# Nanobody recognition of a helical face of a Flavobacterium nucleotidyltransferase

The nanobody covered a mostly helical surface of its target, a nucleotidyltransferase from Flavobacterium. This surface combined a hydrophobic patch rich in isoleucine with several acidic side chains, a lysine and a short loop. All structures and binding effects described here were predicted by computation, and none was measured in a laboratory.

Target sequence: MENQDIRWKQRFQHFVNAFKQLKNAKQLKSERAFTELELQGVIQAFEVSQELSWKVMKDFLEEQGKTDLFGSKNAVKEAFNVGLILNGEIWLEMIKSRNITSHIYDQTEVLAILEIILNDYFPVFIGFEEKMKTYL

Starting nanobody sequence: QVQLQESGGGLVQAGGSLRLSCAASGSIVSESFMTWYRQAPGKQREWVATMVPGGSTKYASSVEGRFTLSRDNAKNTVYLQMNSLKPEDTAVYYCNLIDPSGSYWGQGTQVTVSS

Computed backbone of the complex, before any changes:
Amino acid sequence: MENQDIRWKQRFQHFVNAFKQLKNAKQLKSERAFTELELQGVIQAFEVSQELSWKVMKDFLEEQGKTDLFGSKNAVKEAFNVGLILNGEIWLEMIKSRNITSHIYDQTEVLAILEIILNDYFPVFIGFEEKMKTYL
Amino acid sequence: QVQLQESGGGLVQAGGSLRLSCAASGSIVSESFMTWYRQAPGKQREWVATMVPGGSTKYASSVEGRFTLSRDNAKNTVYLQMNSLKPEDTAVYYCNLIDPSGSYWGQGTQVTVSS
């Protein structure tokens, strides 16, 4: 194997797979209401996509020679500083939202958060996916 | 202990306006998921509007363009400005706060819109 940057590319593939579940959910929402199980699945897909995305940022930036990238906030801030992402504030907001989703049990609460995930956060993941593909 | 106090409900004629307040103690509204719900008699609780910690807002389609969320971080309070009120907006309005420690509810405030 020739590629010294394989770590972020391997993790990026995991991100793409996780984010596909959010794409499927967005399509499904346009067709019908979610079941309770599907609502839980959308929340999980967001959580995994958010976690994998900042880890991809970290791995990519470490390949570029950045050091001391500990944790999601540092990775997101540095990715914004170097222009890898454009929406630093909404990425930091997603970190906070992910930390809160574990306390969401009521179906009405899930529906409120789901609107934000699929309408506000989803385009940010699309932009990230497209940006990282340019480095493959 | 997280506590929420709703206020600002009342009786108003159709076309009128009200501003609901949700004052929080024991948690910080700007670090929390703040949501308004409403429940009319005999109906299920309905999502109205949400503000995420970063300040982004989302509204149910039935209220979008008429209702506006805002907050005052110094008073640790979230507001729901309700304009162009309709009889179908009549309900008890509940404030909900979700932070890393859990989900918390206020007691509700009655909004009655007469024709």

Residues were numbered sequentially along each chain, without an antibody numbering scheme. In the starting model, all three of the binder's complementarity-determining regions (CDRs) reached the target, as did its framework residues Tyr37 and Trp47. Each mutant was made from, and compared with, the best design so far, called the incumbent.

## CDR2 and CDR3 beside the isoleucines

Swapping binder threonine 50 to glycine and glycine 55 to alanine gave a poorer predicted binder. In CDR2, Thr50 had rested against target Ile116, while Gly55 had only grazed target Glu93. The mutant could not be placed reliably on the target. Losing the threonine side chain may have left a gap, or alanine may have strained a turn suited to glycine, but the two effects could not be separated.

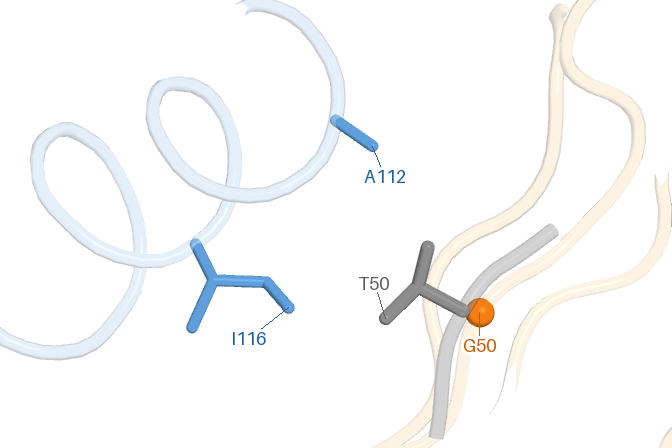
Binder threonine 50 to glycine beside target Ala112 and Ile116, with the old side chain in gray, the new residue in orange and the target's residues in blue. Only one of the repeated predictions is pictured each time, with dashes for its possible hydrogen bonds; the text follows the consensus of the predictions, so the two can differ.

Changing binder asparagine 96 to valine and aspartate 99 to tyrosine was predicted to destabilize the complex. Both CDR3 residues had made only marginal contact, Asn96 with target Glu109 and Asp99 with target Ile100 and His103. No dependable binding geometry emerged, and such faint contacts did not explain the loss, although a change in loop shape was possible.

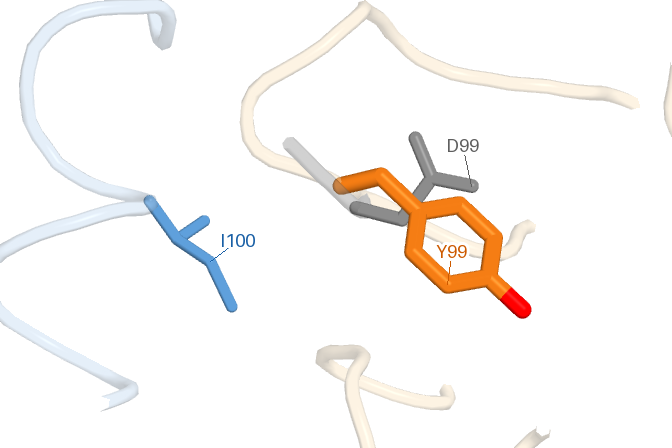
Binder aspartate 99 to tyrosine, shown with target Ile100.

## Target Lys96 and the His103 loop

With binder glutamate 31 changed to aspartate, predicted affinity stayed about the same. Either acid formed a salt bridge from CDR1 to target Lys96, suggesting that the flexible lysine could accommodate a partner shorter by one methylene group.

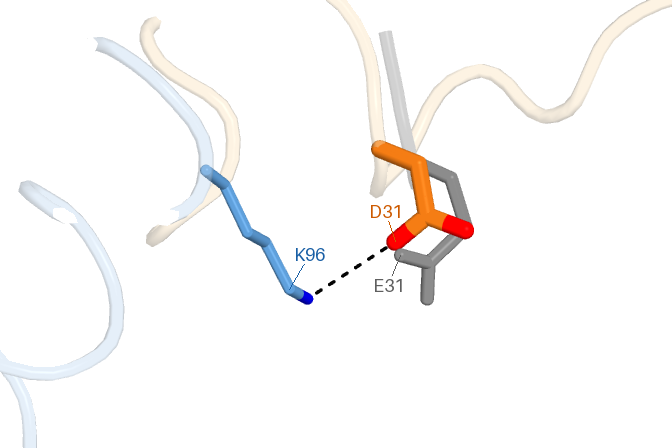
Binder glutamate 31 to aspartate, facing target Lys96.

The swap of binder serine 101 to aspartate was neither favored nor disfavored by the calculation. Both side chains merely brushed target His103, so the added charge apparently found no useful partner. The starting design remained the incumbent.

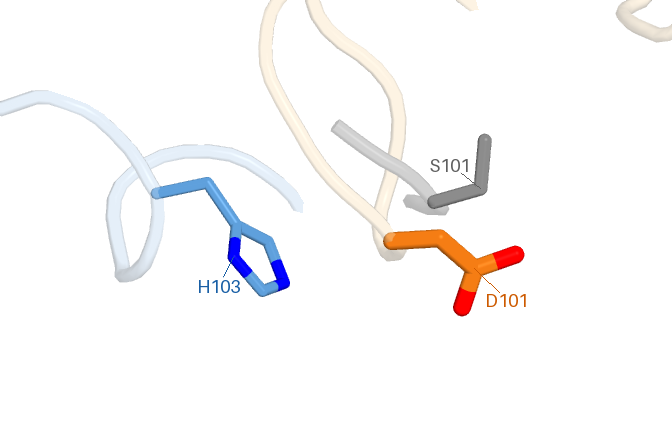
Binder serine 101 to aspartate, near target His103.

## The acidic surface facing CDR2 and CDR3

Changing binder lysine 58 to arginine was expected to enhance affinity, and this mutant became the incumbent. Like the lysine, Arg58 lay against target Glu115, Ile116 and Asn119 and formed a salt bridge with target Asp120. Its broad guanidinium group may have met the carboxylate more comfortably, but the unchanged partners offered no clear explanation.

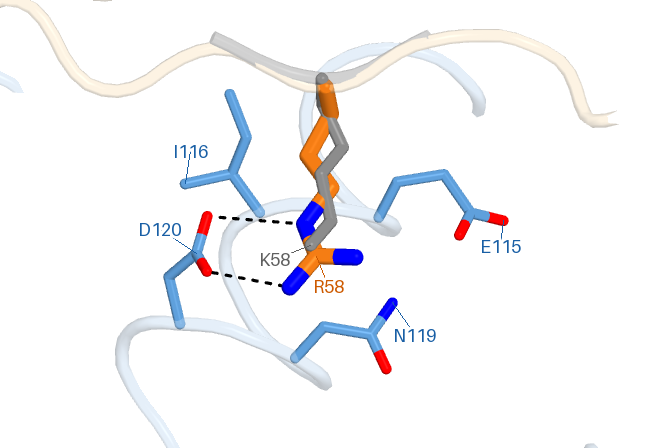
Binder lysine 58 to arginine, among target Glu115, Ile116, Asn119 and Asp120.

When binder serine 56 was swapped to arginine, predicted affinity increased, and the swap was carried forward. Serine had made a hydrogen bond to target Glu93, whereas arginine formed salt bridges with both Glu93 and Asp120 and leaned against the latter. A long, positive side chain thus seemed well suited to spanning these acids. Elsewhere, binder Trp105 gained packing and a hydrogen bond with target Glu109.

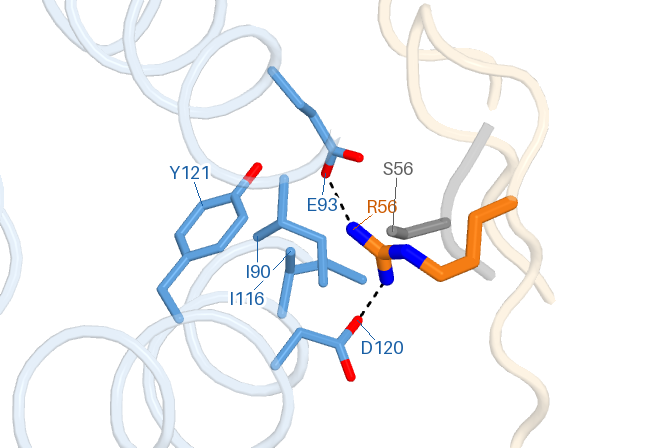
Binder serine 56 to arginine, with target Glu93, Asp120 and their neighbors.

Returning binder arginine 58 to lysine left predicted affinity essentially unchanged, so the incumbent kept arginine. Lysine preserved the salt bridge to target Asp120 and the contact with Ile116, while its other packing shifted from Asn119 to Asp120. Binder Arg56 also reached target Ile90. The earlier advantage of arginine at position 58 therefore appeared to depend on context, perhaps fading once Arg56 also engaged Asp120.

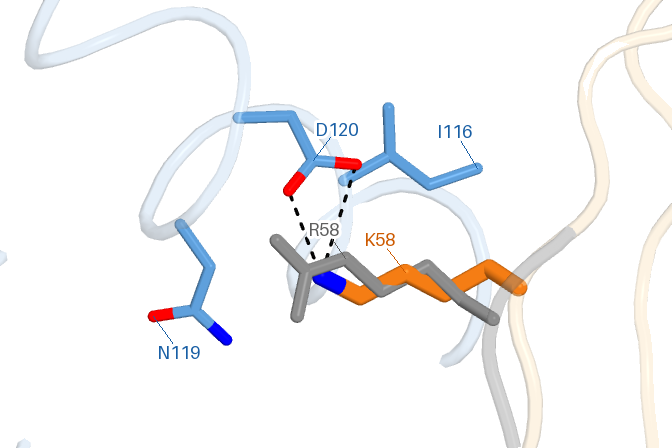
Binder arginine 58 to lysine, beside target Ile116, Asn119 and Asp120.

A mutant combining binder valine 52 to leucine, arginine 56 to serine, isoleucine 98 to valine and serine 103 to arginine was a far poorer predicted binder. In the incumbent, Val52 had contacted target Glu93 and Ile116, and Ile98 had nestled against target Ile100, Ile104 and Glu109. Binder Ser103 had hydrogen-bonded to that same glutamate. The mutant had no trustworthy bound arrangement. Removal of the Arg56 salt bridges and thinner packing at position 98 were plausible causes, though neither was isolated.

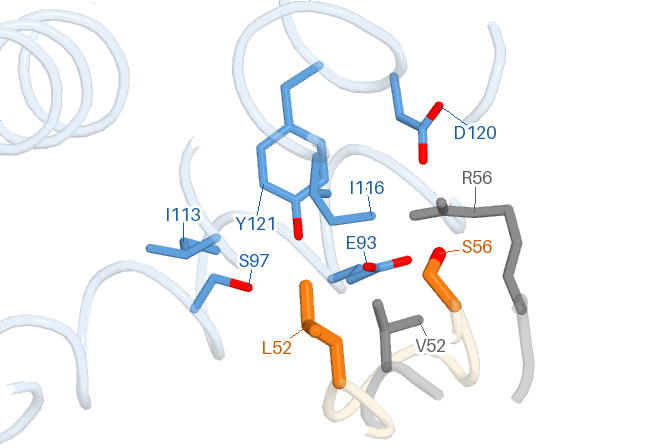
Binder valine 52 to leucine and arginine 56 to serine, with target residues including Glu93, Ile116 and Asp120.

Together, binder arginine 58 to valine, aspartate 99 to asparagine, serine 101 to glutamate and serine 103 to glutamate were strongly disfavored by the calculation. The position of this mutant on the target was likewise uncertain. Valine could not reproduce the salt bridge to target Asp120, and a glutamate at position 103 may have repelled target Glu109. Binder residues 99 and 101 had only skimmed the region around target His103.

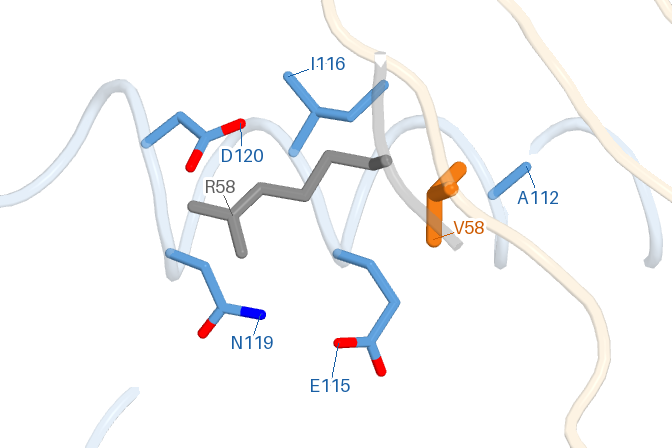
Binder arginine 58 to valine, with target residues including Glu115, Ile116 and Asp120.

## CDR1 and the adjoining hydrophobic patch

Swapping binder valine 29 to threonine produced a better predicted binder, which became the incumbent. Neither residue made a steady contact with the target. Binder Arg56 gained packing against target Ile90, but the contacts did not reveal how a hydroxyl group in CDR1 helped, and any effect was presumably indirect.

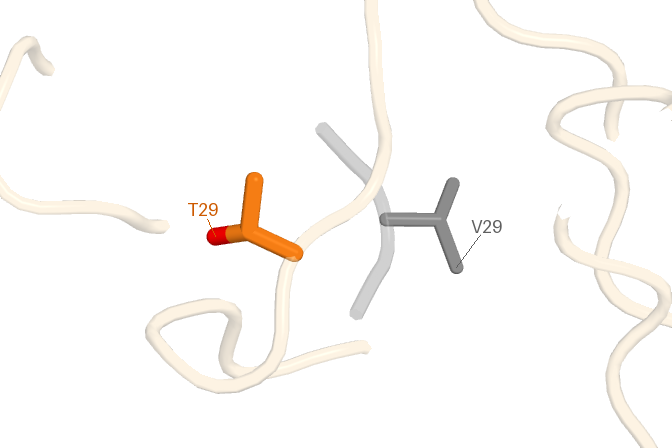
Binder valine 29 to threonine, with the old binder laid onto the new pose and no target residue close enough to be drawn.

The combination of binder serine 30 to aspartate, phenylalanine 33 to leucine, methionine 34 to valine and valine 52 to leucine was predicted to stabilize the complex, and all four swaps were retained. Asp30 formed a salt bridge with target Lys96, which serine had scarcely reached. Leu33 kept the phenylalanine's contact with target Ile100 but gave up Ala112 and Ile113. Leu52 still met target Glu93 and Ile116, and position 34 had no steady target contact before or after. In addition, binder Arg58 gained a salt bridge to target Glu115, and binder Tyr37 a hydrogen bond to the backbone of target Glu109. The new charge pairs may have outweighed the lost packing, although no single swap could be credited.

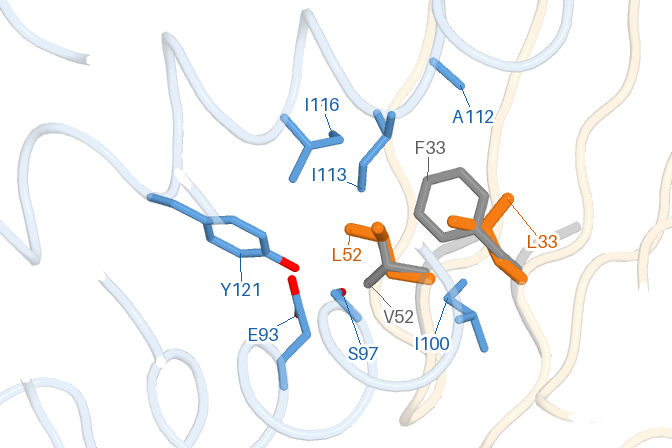
Binder phenylalanine 33 to leucine and valine 52 to leucine, with target residues including Glu93, Ile100, Ile113 and Ile116.

## The surface around target Ile116 and Asp120

Swapping binder threonine 35 to phenylalanine, threonine 50 to valine, arginine 56 to lysine and arginine 58 to asparagine was expected to reduce affinity greatly. Phe35 added packing against target Glu109 and Ala112, binder Asp30 and Leu33 also gained contacts, and Val50 touched the target only lightly. Lys56 kept the salt bridge to target Glu93, and Asn58 hydrogen-bonded to target Glu115 and the Ala112 backbone. However, the salt bridges to target Asp120 and Glu115 disappeared, and binder Tyr37 lost its hold on target Thr108 and Glu109. The extra packing apparently could not compensate.

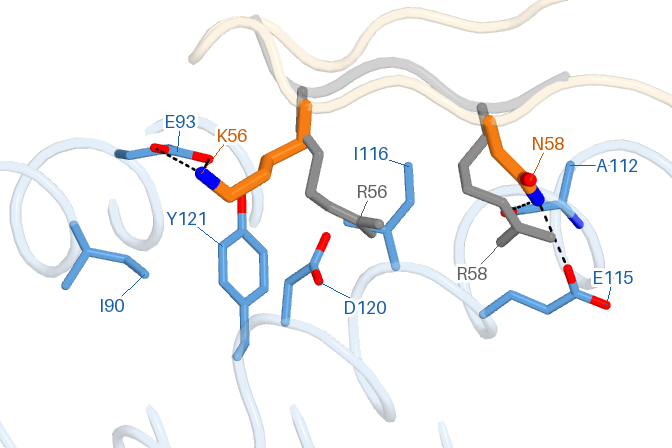
Binder arginine 56 to lysine and arginine 58 to asparagine near target Glu93, Glu115 and Asp120, with the old binder laid onto the new pose.

After the swaps of binder aspartate 30 to serine, valine 34 to methionine, arginine 56 to serine and arginine 58 to histidine, predicted affinity decreased sharply. Ser30 hardly reached target Lys96, and Met34 had no steady target contact. Ser56 hydrogen-bonded to target Glu93, and His58 to both Glu93 and Asp120, but neither formed a salt bridge. Packing was also lost between binder Leu33 and target Ile100, and between binder Ile98 and target Ile104. This again suggested that neutral hydrogen bonds were poor substitutes for charge pairs here.

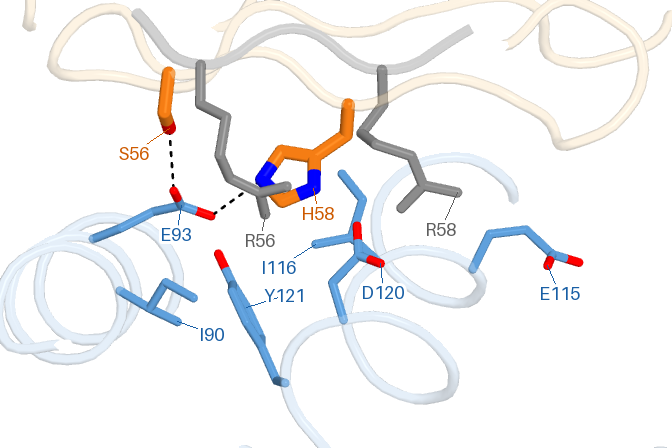
Binder arginine 58 to histidine and arginine 56 to serine, with target residues including Glu93, Glu115 and Asp120.

A mutant carrying binder leucine 33 to valine, proline 53 to leucine, arginine 58 to tyrosine and proline 100 to alanine was predicted to destabilize the complex severely. Leu33 and Pro100 had both rested on target Ile100, and Pro53 on target Lys96, while the Pro100 backbone had hydrogen-bonded to target His103. No convincing complex was obtained. Replacing both prolines may have loosened two loops, while tyrosine removed a charge that had paired with target Glu115 and Asp120. None of these three mutants displaced the incumbent.

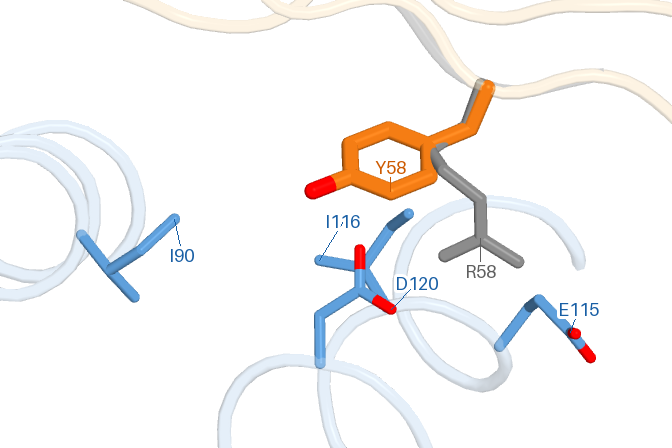
Binder arginine 58 to tyrosine near target Ile90, Glu115, Ile116 and Asp120, with the mutant laid onto the earlier design's pose.

## The target's His103 loop and Ala112 helix

Changing binder serine 101 to arginine had no appreciable effect on predicted affinity, and the swap was not kept. Arginine, like serine and aspartate before it, only grazed target His103, which suggested that this position was too peripheral for charge to matter. Binder Tyr37 lost its hydrogen bond to the backbone of target Glu109 without evident cost.

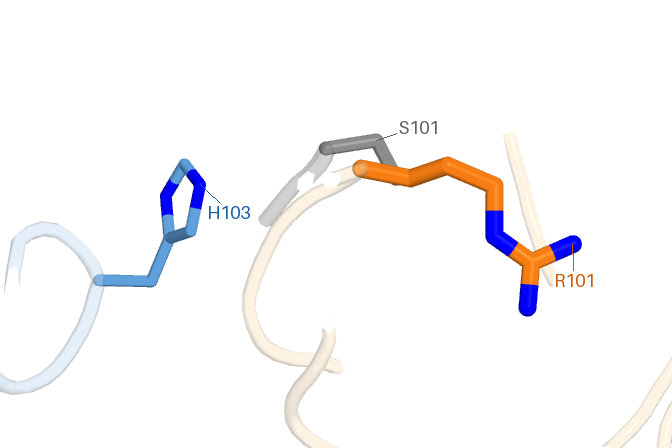
Binder serine 101 to arginine, near target His103.

The paired swaps of binder threonine 50 to tryptophan and threonine 57 to leucine were favored by the calculation, and both were kept. Thr50 had only lightly touched target Ala112, whereas Trp50 spread across Ala112, Glu115 and Ile116 and hydrogen-bonded to the Ala112 backbone. The small alanine probably left room for the broad indole ring to approach the helix. Binder Tyr37 exchanged its hydrogen bonds to the target backbone for packing on Ala112, binder Asn96 gained a hydrogen bond to target Glu109, and binder Trp105 lost contact with target Thr108. Position 57 made no steady target contact in either form, so tryptophan was the likelier contributor, although it was not tested alone.

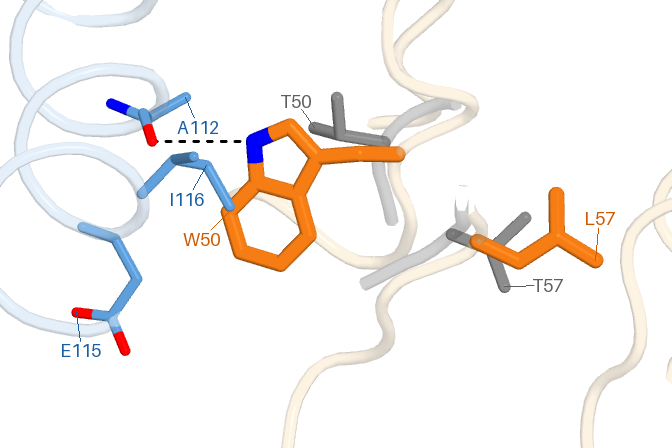
Binder threonine 50 to tryptophan and threonine 57 to leucine, with target Ala112, Glu115 and Ile116.

## The interface as a whole

This last mutant was the best design overall and a far better predicted binder than the starting nanobody. It carried Thr29, Asp30, Leu33, Val34, Trp50, Leu52, Arg56, Leu57 and Arg58, and its interface was modelled with confidence.

Final nanobody sequence: QVQLQESGGGLVQAGGSLRLSCAASGSITDESLVTWYRQAPGKQREWVAWMLPGGRLRYASSVEGRFTLSRDNAKNTVYLQMNSLKPEDTAVYYCNLIDPSGSYWGQGTQVTVSS

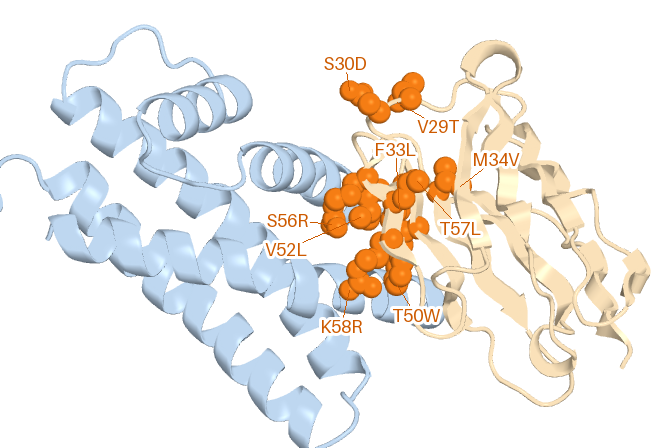
The whole final complex, with the target in pale blue, the binder in pale orange and the side chains that differ from the start as orange spheres.

The predictions favored a binder that covered the target's hydrophobic patch while pairing with the nearby charges. Long, positive side chains at binder positions 56 and 58 suited target Glu93, Glu115 and Asp120, with arginine favored at 56 and either arginine or lysine serving at 58 when tested beside it. The best design also offered a CDR1 acid to target Lys96, a large aromatic side chain at position 50 to target Ala112 and Ile116, and aliphatic side chains at 33, 52 and 98 to the target's isoleucines. Binder Tyr37, Arg45, Trp47, Pro53 and Pro100 supplied further packing, while binder Asn96, Ser103 and Trp105 hydrogen-bonded to target Glu109.

Charge at binder position 101 and the length of the acid at 31 made little predicted difference. The calculation disfavored mutants that removed the positive charge at 56 or 58, reduced position 50 to glycine, placed a charge at 103, replaced the interface prolines, or made 96 and 99 more hydrophobic. Each of these changes came with other swaps, so the case for avoiding any one was indirect, but every large predicted loss included the removal of a positive charge facing target Asp120.